Changing a nanobody against a pilus biosynthesis protein

The surface this nanobody covers is made of a helix, a nearby strand and the loops around them. It belongs to the target, a toxin co-regulated pilus biosynthesis protein Q C-terminal domain-containing protein from Idiomarina tyrosinivorans. All structures and outcomes here come from computation, and no affinity is measured.

Target sequence: MVSPKFALHKGPLQPQIERLLTAEFNVDTVDWQASPHHQWPTEFTVEAVSWRQVLGKILSAYKLQAVFYANRSAVIRYREQ

Starting nanobody: QVQLVESGGGLVQAGDSLRLSCAASGLRWSELYNGWFRQAPGREREFVASIDLEGNITYGTDSVKGRFAISRDNAKNTMYLQMNSLKPEDTAVYYCAANRDPFFPRKYKYWGQGTQVTVSS

Computed backbone of the complex, before any changes:
Amino acid sequence: MVSPKFALHKGPLQPQIERLLTAEFNVDTVDWQASPHHQWPTEFTVEAVSWRQVLGKILSAYKLQAVFYANRSAVIRYREQ
Amino acid sequence: QVQLVESGGGLVQAGDSLRLSCAASGLRWSELYNGWFRQAPGREREFVASIDLEGNITYGTDSVKGRFAISRDNAKNTMYLQMNSLKPEDTAVYYCAANRDPFFPRKYKYWGQGTQVTVSS
């Protein structure tokens, strides 16, 4: 079984997360409710046992969470404390 | 031995709120894949919500959008379902469920006994 891997590039975080959600999570619409200015600082490939874990590792670095709805939309927002 | 125990159900009026709790023993919610489910009489069991180990949330039906919120308190080893603006169509037995296997996270092995939620109009 091939482990999910997602290559991140130095640059804005938002378009990279939106690409991941569209490609691997069957998401049509992303509602980005966080700063558009977050930056990923390096070239790095995230690997985990599932795509949800890949996403979770990336988002947790920014205190972000994803909320998935049945209509193929997702909200990206800051975690509640 | 893993046990899941739901509580917080009851009879309420439309528009009311309830908070369901699922206390776990034998294992920690910080290590478990989880879900809330509900089953109304004569209907198939329906996935309501889950929160994964990394804190990402999934809701299973748009009919609860904006009204239900899942959360987890790892210190109390308890998972919650906050249900606001309840409607008669939310009437069901609500179950919490858990699984340990990261390769088959939706194959829930452990189930609670269920708690009845009845919403009268």

Residues are numbered sequentially along each chain, without an antibody numbering scheme. Changes are always in the binder, and each candidate is compared with the baseline, the best design so far.

1. In the binder's CDR2 loop, Asn56 hydrogen-bonds to the backbone of target Ala66, Thr58 to target Arg52, and Tyr59 lies against target Val67 and Tyr69. In CDR3, Pro102 grazes target Val49. Does Asn56Ser+Thr58Ser+Tyr59Lys+Pro102Lys disrupt association with the target? Yes, predicted association is severely disrupted. No reliable binding arrangement emerges. Altering so much of CDR2 may remove its footing, but no single change can be blamed.

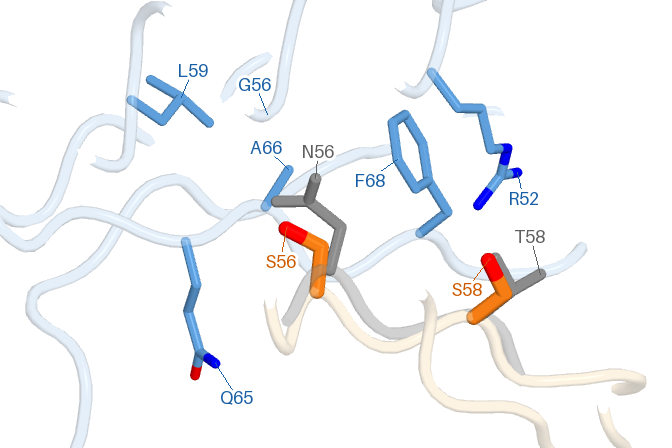
Asn56Ser and Thr58Ser are overlaid on the earlier pose near target Arg52, Ala66 and Phe68, with old side chains gray, new ones orange and target residues blue. Dashes in these pictures mark polar contacts in a single prediction; the text follows the consensus of the predictions, so the two can differ.

2. Binder Gly55, in CDR2, makes a backbone hydrogen bond to target Gln65. Does Gly55Asp make the binder stick better? Yes, it improves predicted binding. The aspartate keeps that bond and settles against target Arg79 in a salt bridge, a pairing of opposite charges that probably explains the gain. This candidate becomes the baseline.

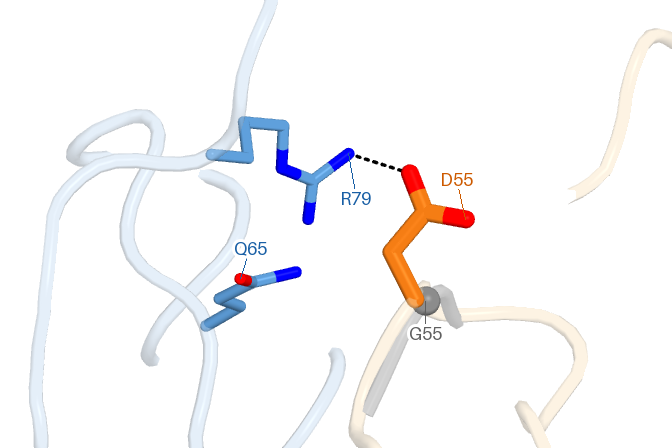
Gly55Asp is shown with target Gln65 and Arg79.

3. Binder Phe103, in CDR3, rests on target Val49. Would Phe103Thr hurt binding? No, it is essentially neutral in the prediction. Threonine makes no lasting contact with the target, which suggests that the ring contributes little. The baseline stays.

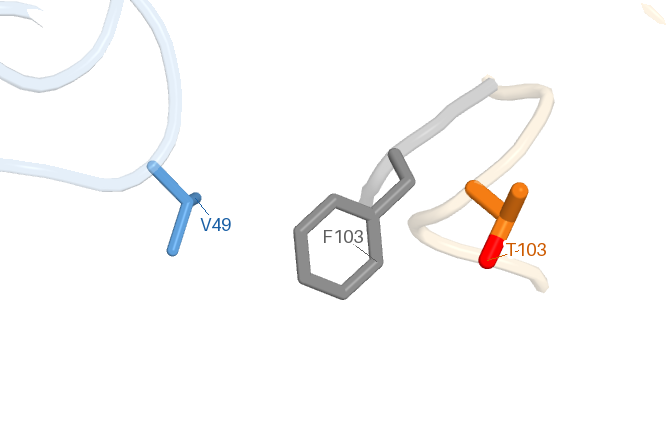
Phe103Thr is shown with target Val49.

4. Binder Ile57 pairs its backbone with target Ala66 and Phe68, as neighboring strands do in a sheet, and its side chain meets target Val67. Is Ile57Leu an upgrade over the baseline? No, it is a predicted downgrade. Leucine keeps these contacts, though the binder's framework residue Asp62 loses a hydrogen bond to the backbone of target Ala70. Isoleucine branches close to the backbone and favors strands, so it may hold the pairing more steadily.

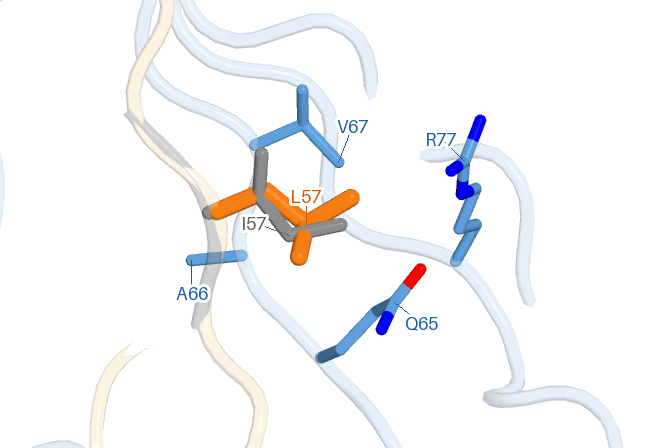
Ile57Leu is shown with target Gln65, Ala66, Val67 and Arg77.

5. Binder Asp52, in CDR2, brushes target Arg52, and Pro102 brushes target Val49 and Gln53. Binder Asn56 and Thr58 still bond to target Ala66 and Arg52. Does Asp52Tyr+Asn56Leu+Thr58Asp+Pro102Met disrupt association? Yes, the modelled association weakens. Tyr52 bonds to target Gln53, Asp58 forms a salt bridge with target Arg52, and Leu56 trades its hydrogen bond for packing on target Arg52 and Leu55. Binder residues 54 and 55 also shift their contacts, so the additions may come at the cost of the loop's fit.

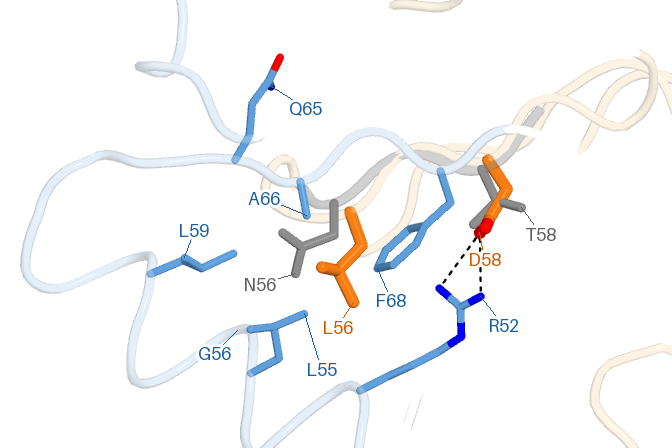
Asn56Leu and Thr58Asp are shown with target Arg52, Leu55, Ala66 and Phe68.

6. Binder Glu54 lies against Gly56 in the target helix, Asp55 pairs with target Arg79, Thr58 meets target Arg52 and Phe68, and Phe104 has no stable partner. Does Glu54Phe+Asp55Gly+Thr58Ala+Phe104Asp make the binder stick better? No, predicted binding stays roughly where it is. Phe54 spreads across target Gln53, Gly56 and Lys57, but the salt bridge at 55 and the hydrogen bond at 58 disappear. Gains and losses may cancel, and the baseline stays.

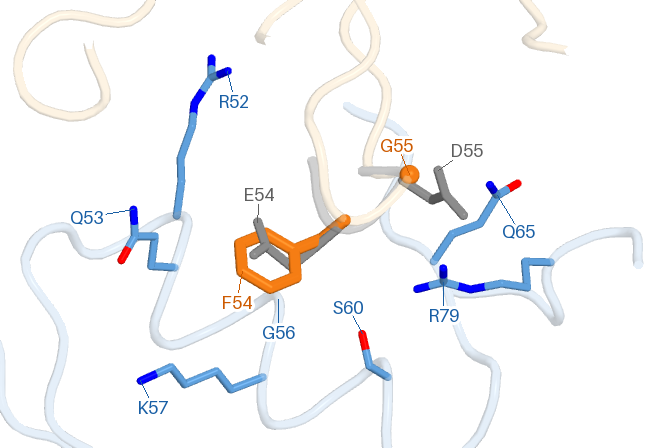
Glu54Phe and Asp55Gly are shown with target Gln53, Gly56, Lys57, Gln65 and Arg79.

7. Binder Thr58 offers a hydroxyl to target Arg52 while leaning on target Phe68. Would Thr58Leu hurt binding? Yes, predicted binding suffers greatly. Leucine still meets Phe68 but cannot hydrogen-bond to Arg52. Alanine also lacks that bond in candidate 6, although other changes may cushion it there, so leucine's bulk could be part of the problem.

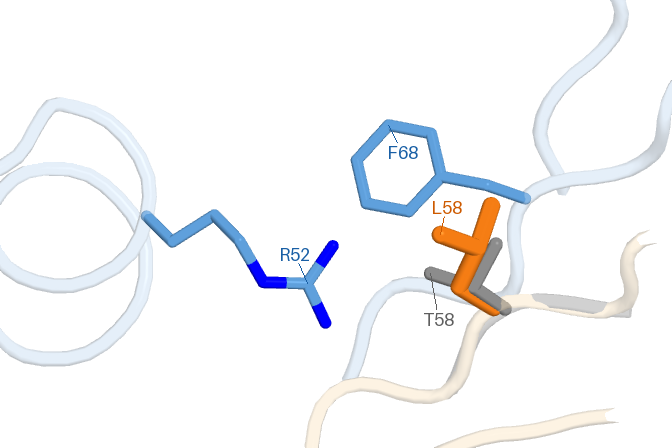
Thr58Leu is shown with target Arg52 and Phe68.

8. Binder Tyr33, in CDR1, hydrogen-bonds to target Gln53. Binder Asp55, Tyr59 and Phe103 meet target Arg79, the Val67 and Tyr69 pair, and Val49, respectively. Is Tyr33Asp+Asp55Ser+Tyr59Asp+Phe103Leu an upgrade? No, it is a steep predicted downgrade. The binder finds no convincing placement. Giving up the salt bridge while putting a charge against nonpolar Val67 is a plausible cause, though the changes cannot be separated.

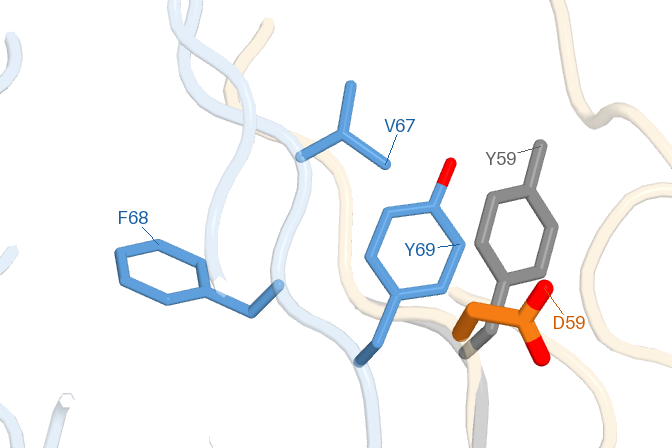
Tyr59Asp is shown with target Val67, Phe68 and Tyr69.

9. Binder Glu54, Asp55 and Thr58 touch target Gly56, Arg79 and Arg52, respectively, while binder Arg106 has no steady partner. Does Glu54Phe+Asp55Gly+Thr58Pro+Arg106Asp disrupt association? Yes, predicted association is badly disrupted, and the binder's placement is uncertain. The first two changes also occur in the neutral candidate 6, pointing suspicion at the others. Proline could distort the pairing strand, but it is not tested alone.

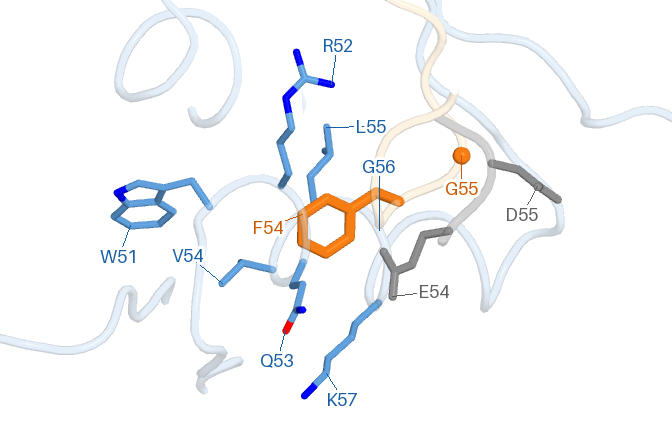
Glu54Phe and Asp55Gly are overlaid on the earlier pose beside target residues Trp51 through Lys57.

10. Binder Glu54 touches the target helix at Gly56. Does Glu54Phe alone make the binder stick better? Yes, computed binding improves. The ring covers target Gln53, Gly56 and Lys57. Glycine has no side chain and leaves an open spot on a helix, which a flat ring probably fills better than a carboxylate does. This supports the idea of cancellation in candidate 6, and Phe54 joins Asp55 in the baseline.

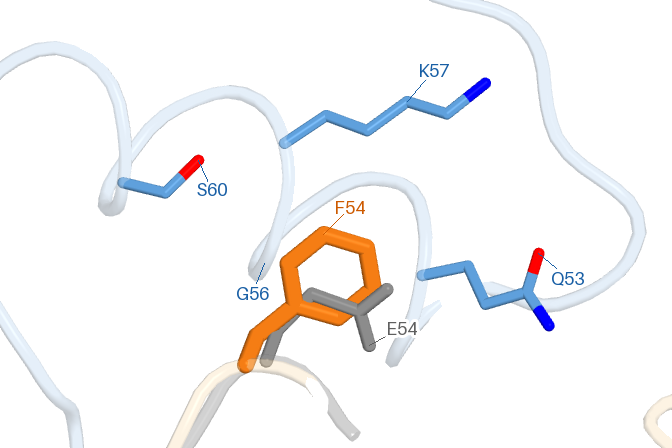
Glu54Phe is shown with target Gln53, Gly56, Lys57 and Ser60.

11. Binder Pro102 sits lightly against target Val49 and Gln53. Would Pro102Asp hurt binding? No, the predicted effect is essentially neutral. Aspartate gains a hydrogen bond to target Ser50, while binder Asp62 loses its bond to target Ala70. A new bond that merely replaces bonds to water may add little. Proline stays.

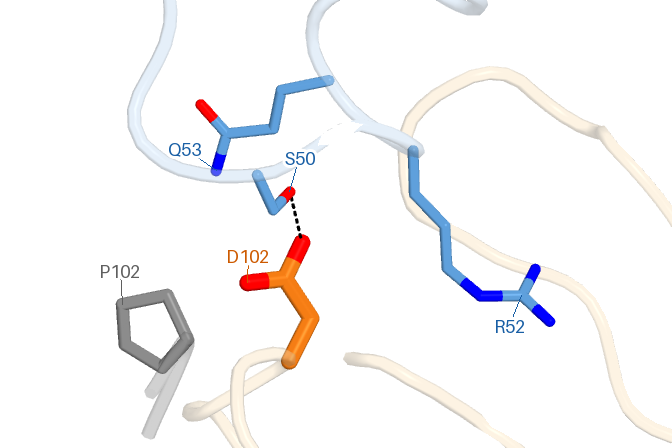
Pro102Asp is shown with target Ser50, Arg52 and Gln53, the old binder overlaid on the new pose.

12. Binder Phe103 still rests on target Val49. With Phe54 in place, is Phe103Thr an upgrade? No, it is a sideways move in the prediction. The contact vanishes again without evident cost, reinforcing the view that it is dispensable. The baseline is unchanged.

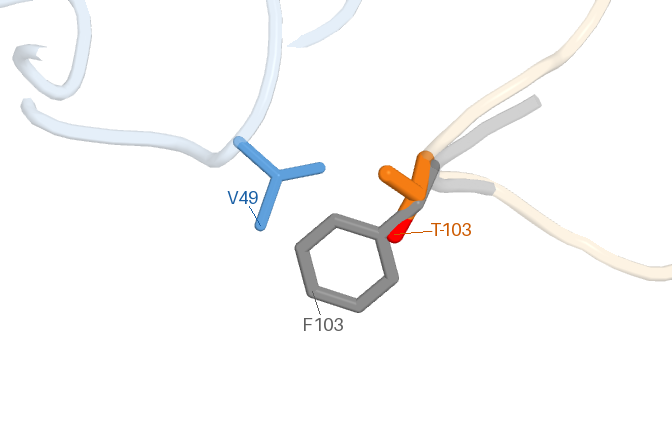
Phe103Thr is shown beside target Val49.

13. Binder Asn56 lies against target Ala66 and hydrogen-bonds to its backbone. Does Asn56Val disrupt association? Yes, association is expected to weaken. Valine touches target Phe68 instead, but has no polar group to offer the backbone. Leucine loses the same bond in candidate 5, consistent with a need for a hydrogen-bonding side chain here.

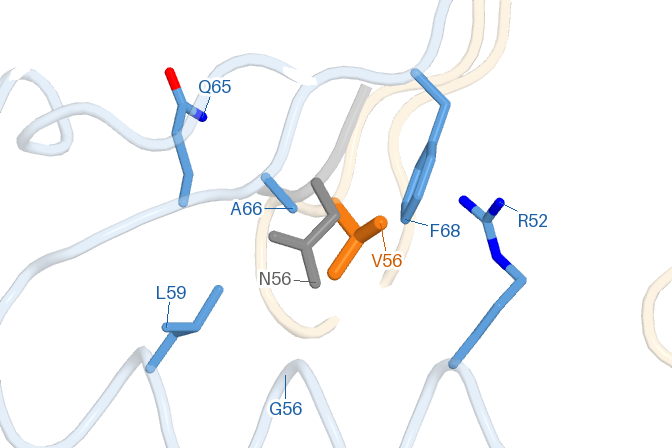
Asn56Val is shown with target Arg52, Ala66 and Phe68.

14. Binder Asp55 pairs with target Arg79, Tyr59 covers target Val67 and Tyr69, and Pro102 and Phe103 sit by target Val49. Does Asp55Tyr+Tyr59Leu+Pro102Phe+Phe103Trp make the binder stick better? No, it makes predicted binding much worse. Tyr55 touches target Arg79 without a salt bridge, Leu59 no longer reaches target Val67, and the larger CDR3 rings add little. Binder Asp52 gains a salt bridge to target Arg52, but the CDR2 losses likely outweigh it.

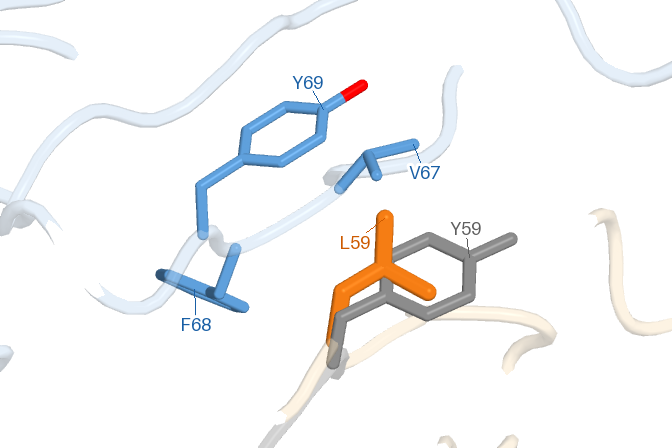
Tyr59Leu is shown with target Val67, Phe68 and Tyr69.

15. Binder Ile57 sits on target Val67, in the middle of the backbone pairing. Would Ile57Tyr hurt binding? Yes, modelled binding suffers heavily. Tyrosine keeps the pairing and also reaches target Gln65, while binder Asp62 loses touch with target Ala70. These contacts do not explain so large a drop. Like leucine, tyrosine may lack the compact, branched shape this position prefers.

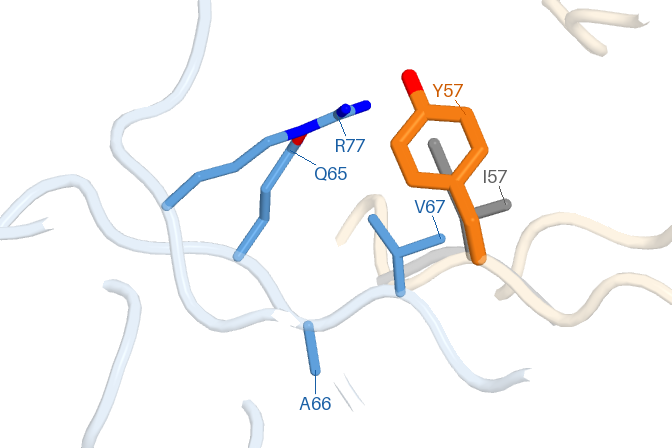
Ile57Tyr is shown with target Gln65, Ala66, Val67 and Arg77.

16. Binder Asp55 and Thr58 engage target Arg79 and Arg52, while Pro102 and Phe103 lie by target Val49. Is Asp55Gly+Thr58Ile+Pro102Trp+Phe103Gly an upgrade? No, it is a major predicted downgrade. Ile58 presses against target Arg52 and Phe68, Trp102 meets target Gln53, and Gly103 has no partner. Both arginines lose their polar links to these positions, a likely cause that echoes candidates 2 and 7.

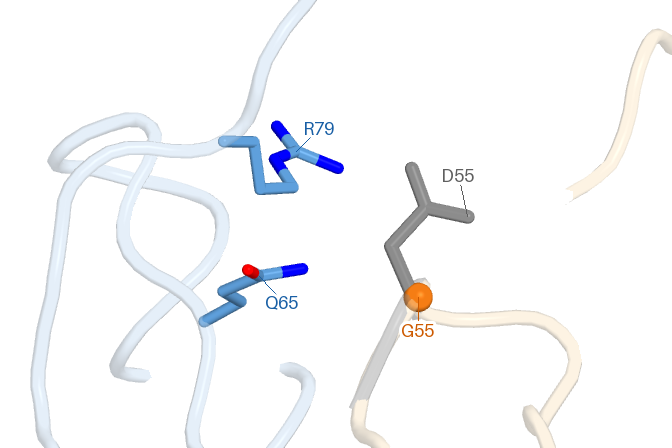
Asp55Gly is shown with target Gln65 and Arg79.

17. Binder Leu53, in CDR2, makes no lasting target contact. Does Leu53Ser disrupt association? No, predicted association is essentially unaffected. Serine also stays clear of the target. Binder Asp62 lets go of target Ala70 and Asn71, suggesting that these framework contacts matter little. The baseline stays.

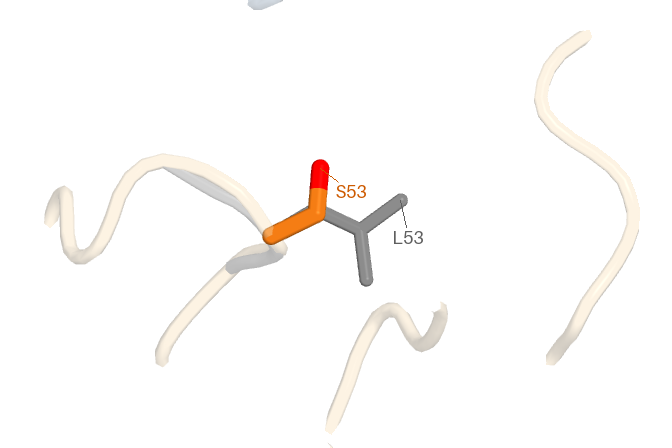
Leu53Ser is shown, with no target residue close enough to draw.

18. Binder Tyr33 hydrogen-bonds to target Gln53, Asn34 and Leu53 have no steady partners, and Phe103 rests on target Val49. Does Tyr33Glu+Asn34Met+Leu53Ser+Phe103Thr make the binder stick better? Yes, it improves predicted binding and becomes the baseline. The new side chains hardly touch the target, and binder Asp62 loses its contacts. However, binder Phe54 now reaches target Ser60, while Pro102 settles on target Val49 and makes a backbone hydrogen bond to target Ser50. The loops may be seating better. Leu53Ser and Phe103Thr are each neutral alone, but that does not establish which change is responsible.

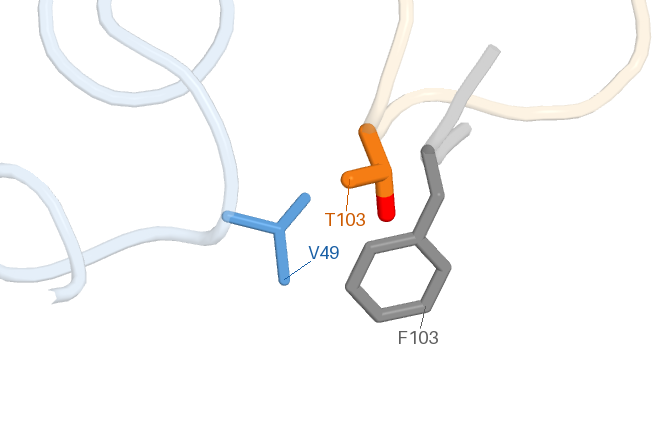
Phe103Thr is shown with target Val49.

Candidate 18 is the best design overall, carrying Tyr33Glu+Asn34Met+Leu53Ser+Glu54Phe+Gly55Asp+Phe103Thr. Its interface is modelled with confidence, and it is predicted to bind far better than the starting nanobody.

Final sequence: QVQLVESGGGLVQAGDSLRLSCAASGLRWSELEMGWFRQAPGREREFVASIDSFDNITYGTDSVKGRFAISRDNAKNTMYLQMNSLKPEDTAVYYCAANRDPTFPRKYKYWGQGTQVTVSS

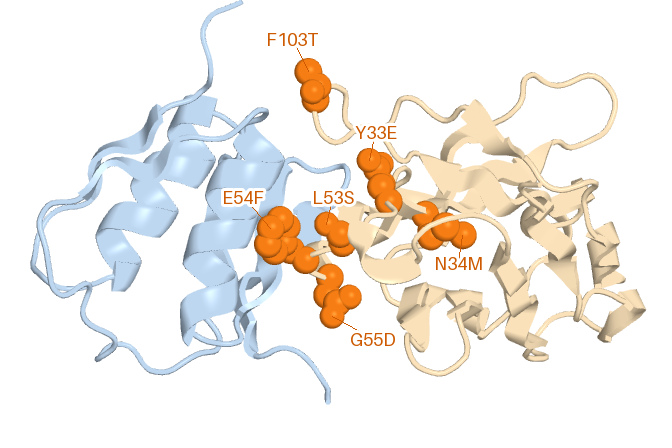
The final complex is shown with the target pale blue, the binder pale orange and the side chains that differ from the start as orange spheres.

The predictions favor a binder whose CDR2 carries the interface, pairing with the target strand from Ala66 to Phe68 while covering the adjacent helix. They favor an aromatic ring at binder position 54 over target Gly56, and an acidic side chain at 55 facing target Arg79. Along the strand, they favor keeping Asn56 for its bond to the backbone of target Ala66, Ile57 against target Val67, and the small, polar Thr58 between target Arg52 and Phe68. Tyr59 on target Val67 and Tyr69 also looks worth keeping, though it is only ever changed in combination.

Binder positions 53, 102 and 103 appear more forgiving. What the predictions discourage is valine at 56, leucine or tyrosine at 57, larger nonpolar side chains at 58, and giving up the salt bridge at 55. Extra contacts elsewhere are not predicted to make up reliably for disturbing this stretch.